Tuning a minibinder against a bacterial B12-binding domain

The target is a bacterial protein containing a B12-binding domain, and the sequence used may cover only that domain. Its site comprises a largely hydrophobic helix face and the neighboring strands and loops.

Target sequence: MAHSSRAVLQGRVLIGTVRGDIHDIGKTLVSILLSANGFQVDDLGVDVSVERFVEEAAAVDADLVCASALLSTTMGDQRKLVAEVRNAGLKAKVLVGGTPVSLAWAREIGADGFAENAVAAVAAAQSALRC

Starting binder, 73 residues: QNQEEEKVRLLARGLVAIVKILKKKGDDEGIRRVIRAFRKHMEKNYPEYADEFDRLVERALNGGEDPEELLKF

Computed backbone of the complex, before any changes:
Amino acid sequence: MAHSSRAVLQGRVLIGTVRGDIHDIGKTLVSILLSANGFQVDDLGVDVSVERFVEEAAAVDADLVCASALLSTTMGDQRKLVAEVRNAGLKAKVLVGGTPVSLAWAREIGADGFAENAVAAVAAAQSALRC
Amino acid sequence: QNQEEEKVRLLARGLVAIVKILKKKGDDEGIRRVIRAFRKHMEKNYPEYADEFDRLVERALNGGEDPEELLKF
Repeated sequence: MAHSSRAVLQGRVLIGTVRGDIHDIGKTLVSILLSANGFQVDDLGVDVSVERFVEEAAAVDADLVCASALLSTTMGDQRKLVAEVRNAGLKAKVLVGGTPVSLAWAREIGADGFAENAVAAVAAAQSALRC
Repeated sequence: QNQEEEKVRLLARGLVAIVKILKKKGDDEGIRRVIRAFRKHMEKNYPEYADEFDRLVERALNGGEDPEELLKF
């Protein structure tokens, strides 16, 4: 049954760093790793507003939205993103990460997944989409 | 240009960190996929740095720094 019965696309991922945050190396590593593992990744870059995350996720019919926050002062947009993805009725699951982001925070805001680092993000993305 | 060169250096260190982790897991196919994906990314986004990227990866493999902090997103 070979490669054609594998998911041709493990999922469509939209990734970015939240508004007010310009760090992009970790996000880029995640993007490349997800691509290497069969995900189609659209990278919005840095300083991405919640409104733009939601609009782009709708436009590409994303399966997963990954939001990185590298500052404790910018993490609040991850909470807003989870809420707005749900309010928009999107199918997308929300995965969160970044240095100040913890499993406890991800659970508090109702995110569908958490990854401590770029290597863990692949398994987190796969897990989020199974549920 | 200087920002791009620094990003390429950090990406090379990130690749090395990922390869070390995958090597511990014995995931040789994962290593090949990741290297291919990084090279594709470099060709698309930083084509003028492709040869330099290969040298940076080799240097980082021999370097003493632990790039694991770069893996947090």

All structures and effects on binding are computational predictions, not measurements. Each variant is made from, and compared with, the best binder so far, called the incumbent.

Initially, the binder's first two helices lie against the target helix that runs from I25 to N37. The binder's tail ends in F73, which lies among target G26, V30, S68, V96, G97, A115 and A121.

The opening variant changes K to V at position 7, L to Y at 11, A to V at 37 and F to M at 73. The predicted verdict is strongly destabilizing for binding. Lysine had formed a salt bridge with target D24, and the other three had touched target T28, A36 and the pocket around F73. No reliable complex emerges, so blame cannot be assigned.

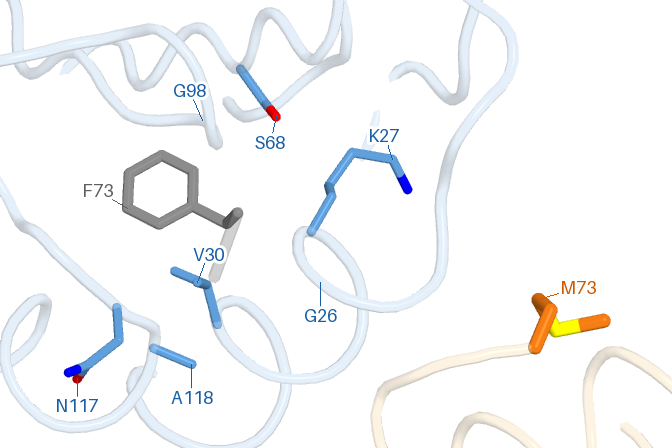
F to M at 73, overlaid on the earlier pose near target G26, V30 and S68, with the old side chain gray, the new orange and target residues blue. In every panel, a dashed line is a polar contact in that particular model; some don't hold up in repeat predictions, and the text doesn't count them.

A variant with G to A at position 14, I to V at 18, I to K at 21 and R to K at 33 is predicted to engage the target far less strongly. Its placement is uncertain. The isoleucines had covered target L33 and V119, and a charged lysine plausibly suits that greasy surface poorly.

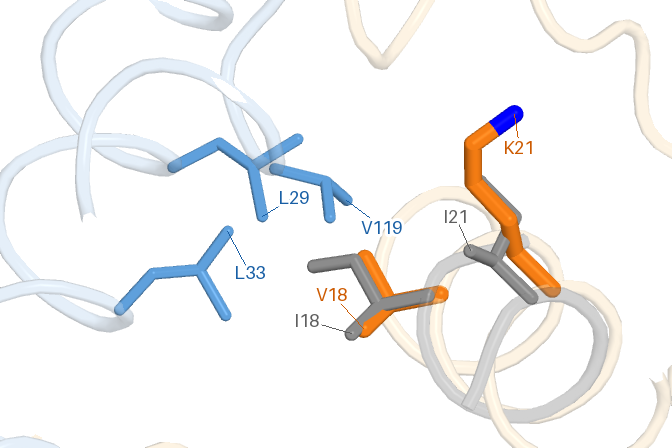
I to V at 18 and I to K at 21, with target L29, L33 and V119.

Changing I to G at position 18, V to R at 34, L to Y at 70 and K to Y at 72 seems, in the model, to strongly disfavor complex formation. No dependable pose results. Binder I18 and V34 had both met target L33, so losing one side chain and charging the other may spoil that patch.

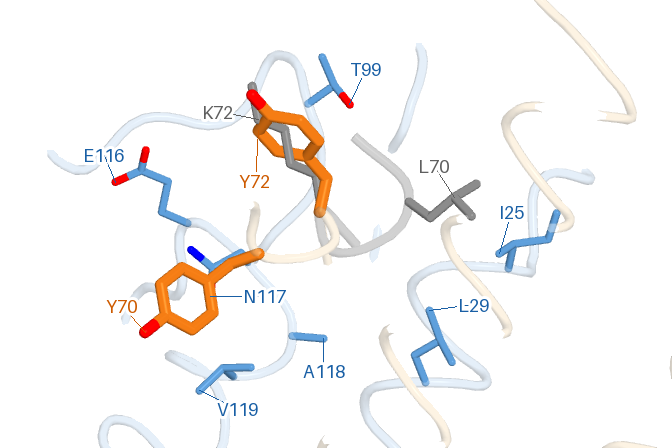
L to Y at 70 and K to Y at 72, with target I25, L29, T99 and E116.

With E to R at position 6 and F to H at 38, predicted binding worsens greatly. Position 6 makes no lasting contact either way. Histidine touches target L29 and I32 as phenylalanine did, but its polar ring probably suits them less. Nearby, binder V34 and A37 lose their contacts, although others form.

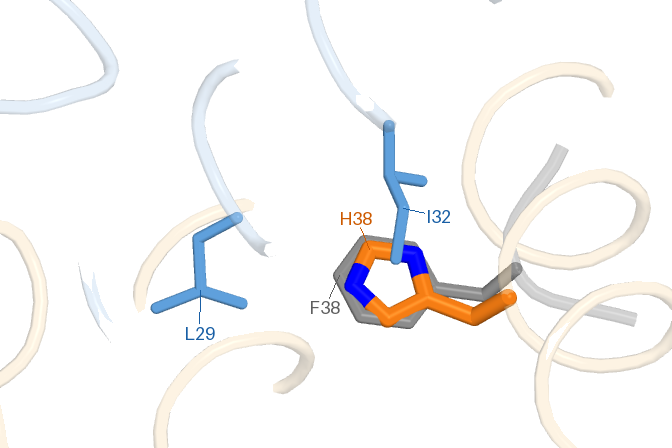
F to H at 38, with target L29 and I32.

Next come L to I at position 10 and R to E at 33, computed to be strongly destabilizing. Leucine had rested against target I25, and arginine had hydrogen-bonded to the backbone of target A36. Glutamate cannot donate that bond, but without a trustworthy pose either mutation could be responsible.

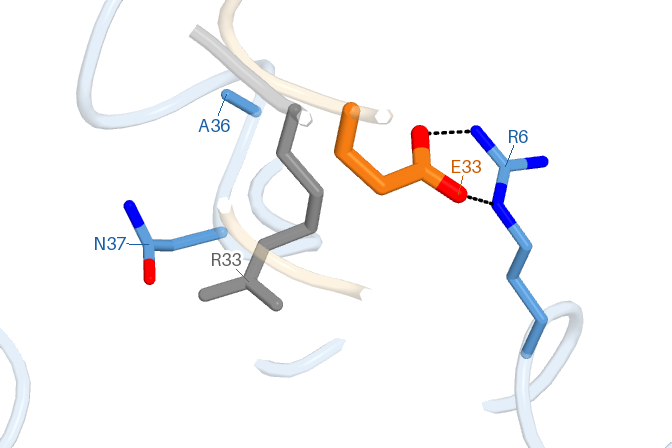
R to E at 33, with target R6, A36 and N37.

The variant with L to E at position 61 and F to W at 73 is predicted to engage the target more strongly. Position 61 stays off the interface. Tryptophan keeps the backbone hydrogen bond to target S68, extends to target C66, A67, L95 and N117, and adds a hydrogen bond to the backbone of target A115. The larger ring, with its NH donor, likely fits the pocket better. Both mutations are carried forward.

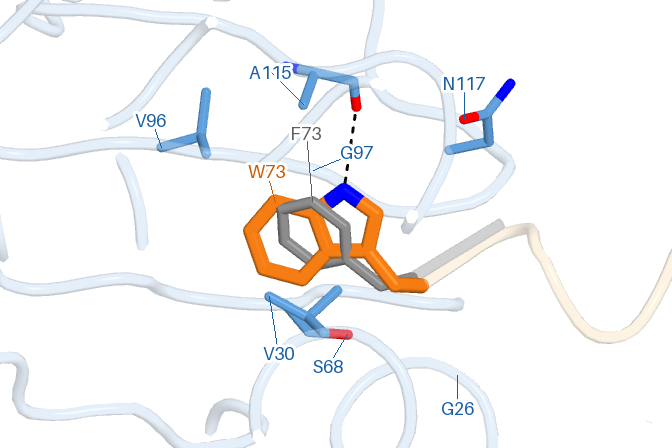
F to W at 73, with target V30, S68, V96, G97 and A115.

Together, K to T at position 7, F to A at 38, G to S at 63 and K to N at 72 seem to favor the modelled complex. The lysines' salt bridges to target D24 and E116 vanish, and position 63 remains out of contact. Alanine keeps target I32 but releases target L29, which binder L11 and I18 now reach. A small nonpolar residue may let the helices settle closer, though no mutation is isolated. All four join the incumbent.

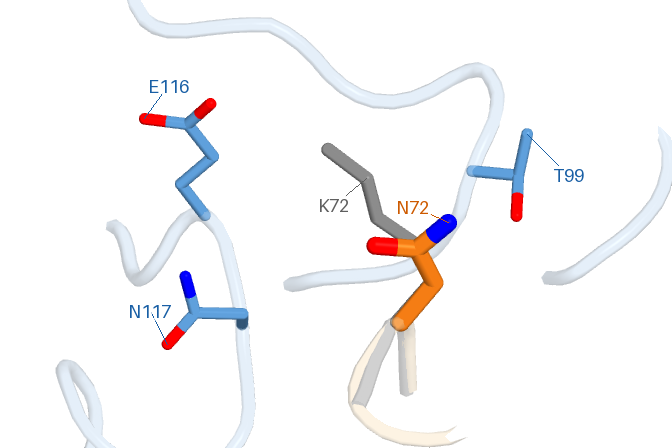
K to N at 72, with target T99, E116 and N117.

With L to A at position 11, L to F at 15, L to W at 70 and L to F at 71, expected binding worsens sharply. The model cannot place this binder with confidence. Binder L11 had spanned target I25, T28 and L29, which alanine is probably too short to do, while the three new rings may crowd the interface.

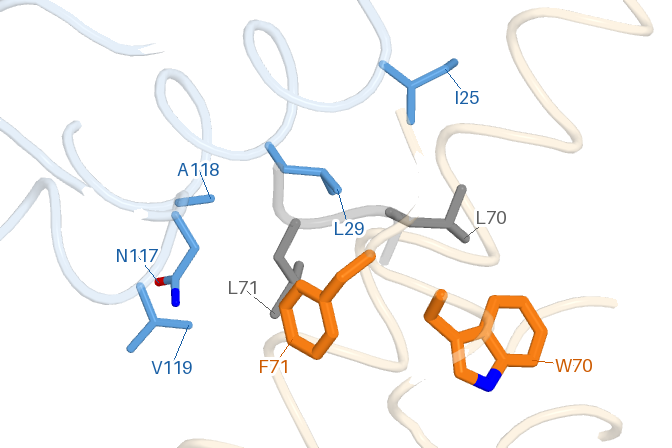
L to W at 70 and L to F at 71, overlaid on the earlier pose near target I25, L29 and A118.

The next variant carries I to Y at position 18, L to Q at 70, L to H at 71 and W to H at 73. The computed verdict is strongly destabilizing. The binder shifts, and although tyrosine hydrogen-bonds to target N37, all three altered tail residues disengage, giving up the pocket and the backbone bond to target A118. Polar replacements seem ill suited to anchoring this tail.

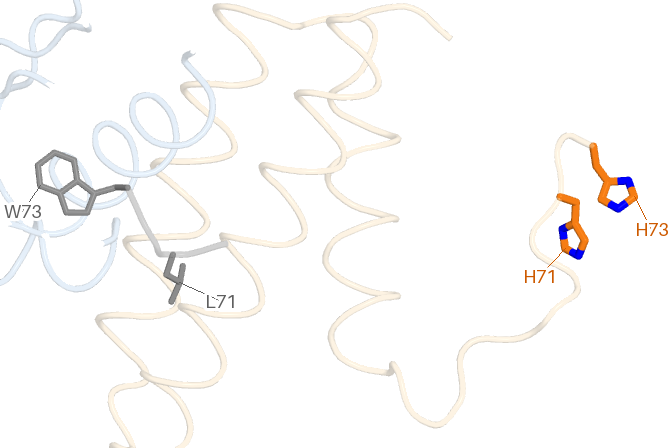
L to H at 71 and W to H at 73, with the old binder overlaid on the new pose and no target residue close enough to draw.

A variant with I to V at position 18 and W to L at 73 is predicted to bind far less strongly. Valine keeps target L33 and trades target L29 for V119, but leucine makes none of tryptophan's contacts. Hydrophobicity alone appears insufficient for the pocket.

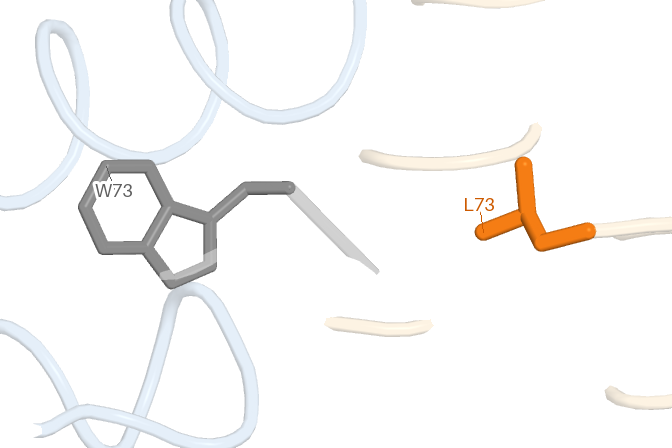
W to L at 73, with the old binder overlaid on the new pose and no target residue within drawing range.

Changing R to K at position 33 and W to F at 73 seems to disfavor the predicted complex. Lysine touches target A36 as arginine did. Phenylalanine stays in the pocket but loses target C66, A67, L95 and V96 and the hydrogen bond to target A115, again suggesting that tryptophan fits better.

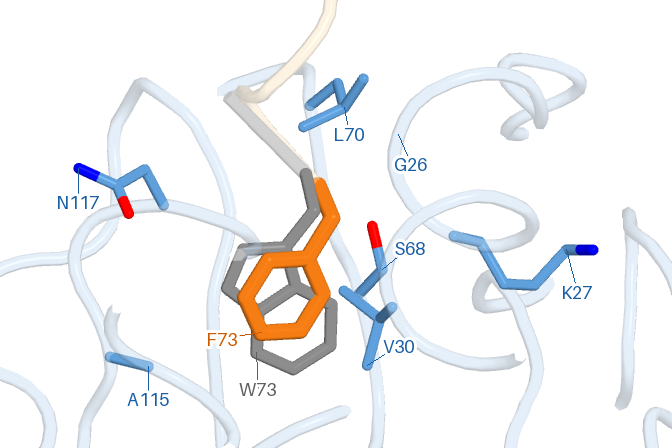
W to F at 73, with target G26, V30, S68 and A115.

With L to M at position 11 and I to W at 18, modelled binding worsens greatly, and no convincing arrangement is found. Both original residues had touched target L29. Tryptophan may be too bulky here, although methionine could also contribute.

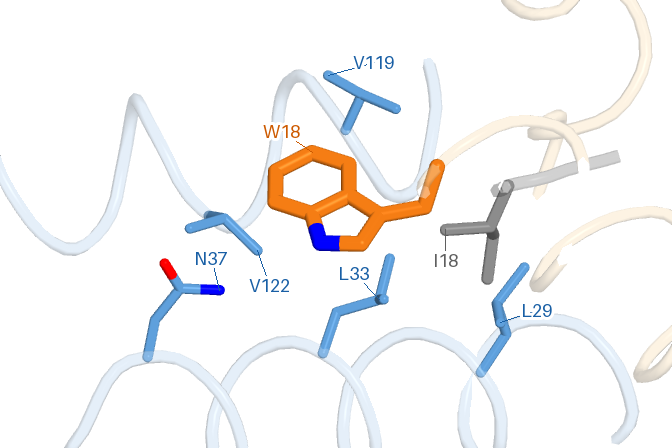
I to W at 18, with target L29, L33 and V119.

Next, E to R at position 6, L to F at 22 and P to F at 67 are together computed to be stabilizing. Positions 6 and 67 stay clear of the target, whereas F22 reaches target L33, which leucine did not. Fuller coverage of that hydrophobic patch is a plausible, unisolated cause. All three are carried forward. Since R6 is tolerated here, H38 looks the likelier cause of their earlier joint setback.

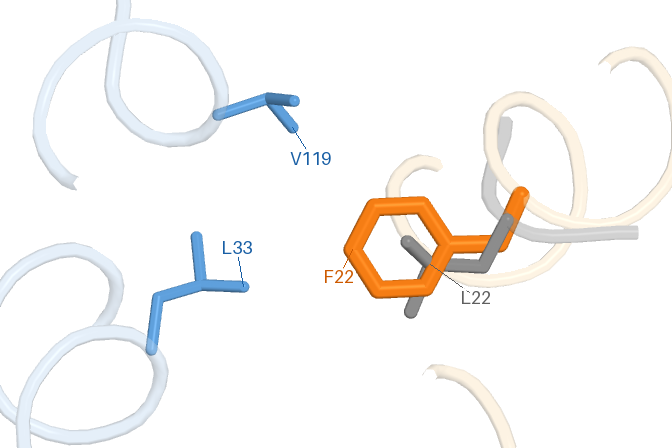
L to F at 22, with target L33 and V119.

The variant with I to A at position 18, R to A at 33 and N to Q at 72 is predicted to engage the target less strongly. Isoleucine had bridged target L29, L33 and V119, but alanine only grazes V119, which probably matters. The hydrogen bond to target A36 also goes, while position 72 remains peripheral.

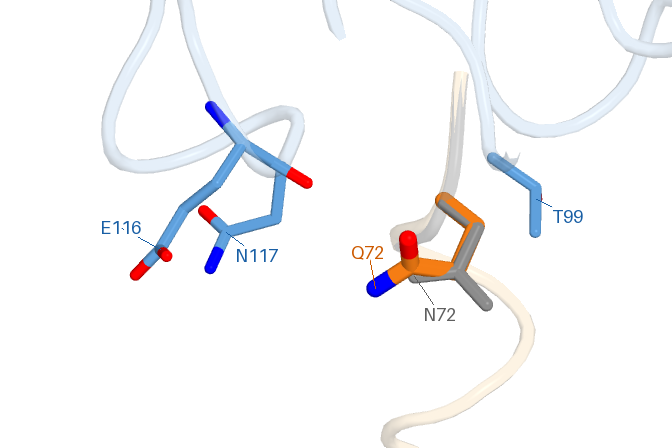
N to Q at 72, with target T99, E116 and N117.

Changing H to N at position 41 and N to Y at 72 seems to leave modelled complex formation about the same. Asparagine keeps target I32 but loses T28, while tyrosine settles against target E116. Gains and losses may cancel, and the incumbent stays.

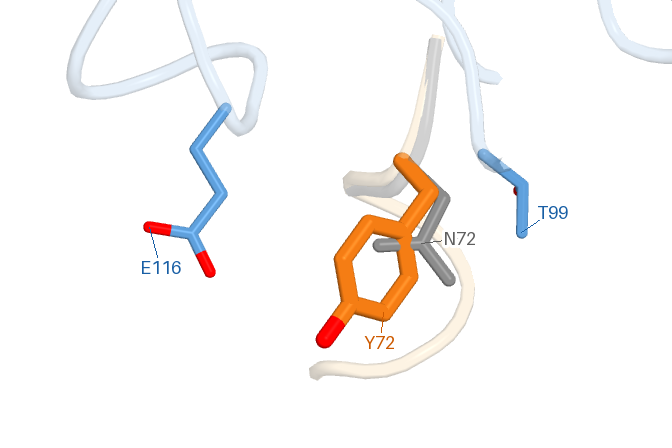
N to Y at 72, with target T99 and E116.

With L to Y at position 11, I to L at 21, A to Q at 38 and L to Y at 71, predicted binding worsens severely. No credible pose remains. The original residues had made nonpolar contacts, including target L29, V119, I32 and A118, where larger, more polar groups may fit badly.

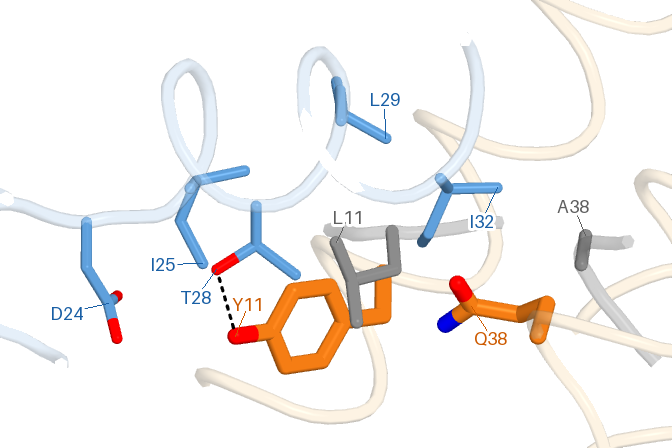
L to Y at 11 and A to Q at 38, with target I25, T28, L29 and I32.

Another variant takes L to V at position 11, V to L at 34 and N to L at 72. The computed verdict is destabilizing. The shorter valine no longer reaches target L29. Position 34 keeps target L33 and position 72 stays marginal, but binder I21 and F22 lose their contacts, suggesting a poorer fit along the first helix.

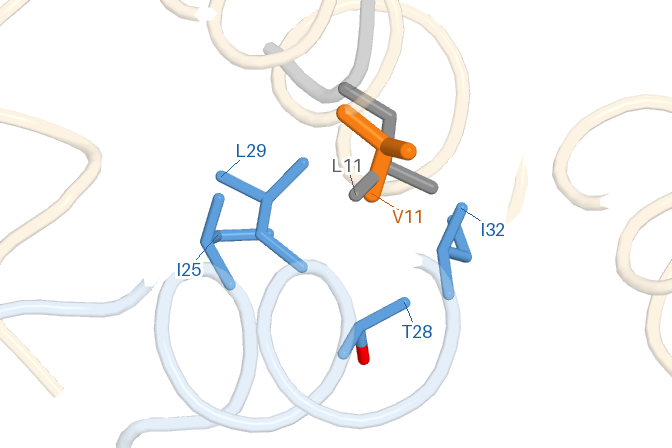
L to V at 11, with target I25, T28, L29 and I32.

A variant with R to L at position 33 and K to R at 40 is expected to bind about as strongly as the incumbent, which is retained. Position 40 has no persistent contact. Leucine only brushes target A36, so arginine's hydrogen bond there appears dispensable.

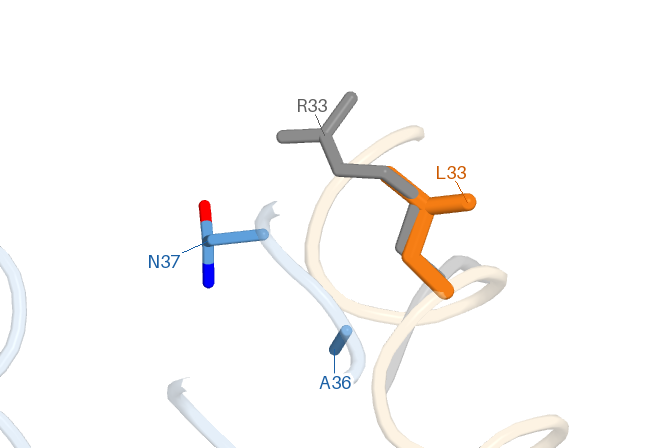
R to L at 33, with target A36 and N37.

Changing L to F at position 10 and G to I at 14 seems to strongly disfavor the modelled complex, leaving its geometry unresolved. Leucine had met target I25, and glycine lay just beside target L29. Added bulk may hold the helices apart.

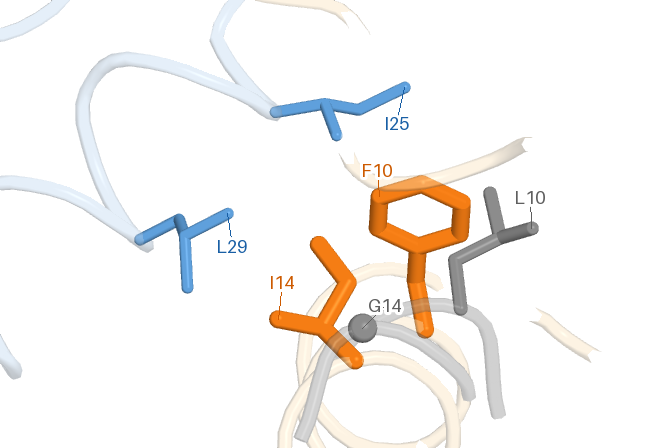
L to F at 10 and G to I at 14, with target I25 and L29.

The best design is therefore the incumbent, carrying R6, T7, F22, A38, E61, S63, F67, N72 and W73. It is predicted to bind far better than the start, with a confidently modelled interface.

Final binder: QNQEERTVRLLARGLVAIVKIFKKKGDDEGIRRVIRAARKHMEKNYPEYADEFDRLVERAENSGEDFEELLNW

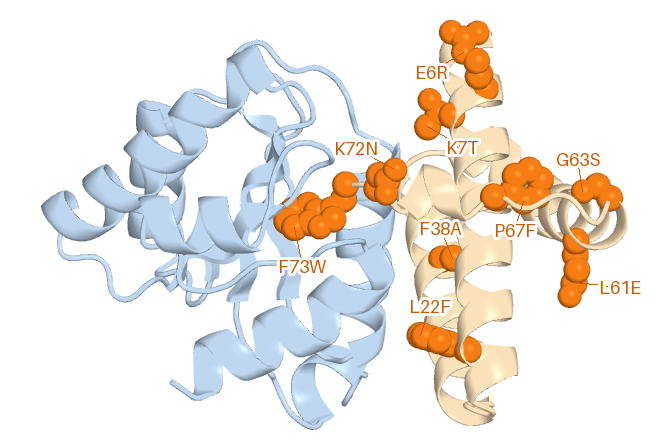
The whole final complex, with the target pale blue, the binder pale orange and side chains that differ from the start as orange spheres.

The predictions favor tryptophan at binder position 73, filling the pocket and hydrogen-bonding to target A115, with L71 holding the tail against target A118. They also favor a continuous nonpolar face: binder L10 and L11 over target I25 to L29, binder I18, I21, F22 and V34 across target L33 and V119, and a small A38 against target I32. The salt bridges at binder positions 7 and 72 and the hydrogen bond at 33 appear optional. Since mutations were always tested in groups, the cautions are inferences: avoid smaller residues at 73, polar ones at 21, 34 or 38, added bulk at 10 and 14, and either shortening or enlarging the side chains at 11 and 18.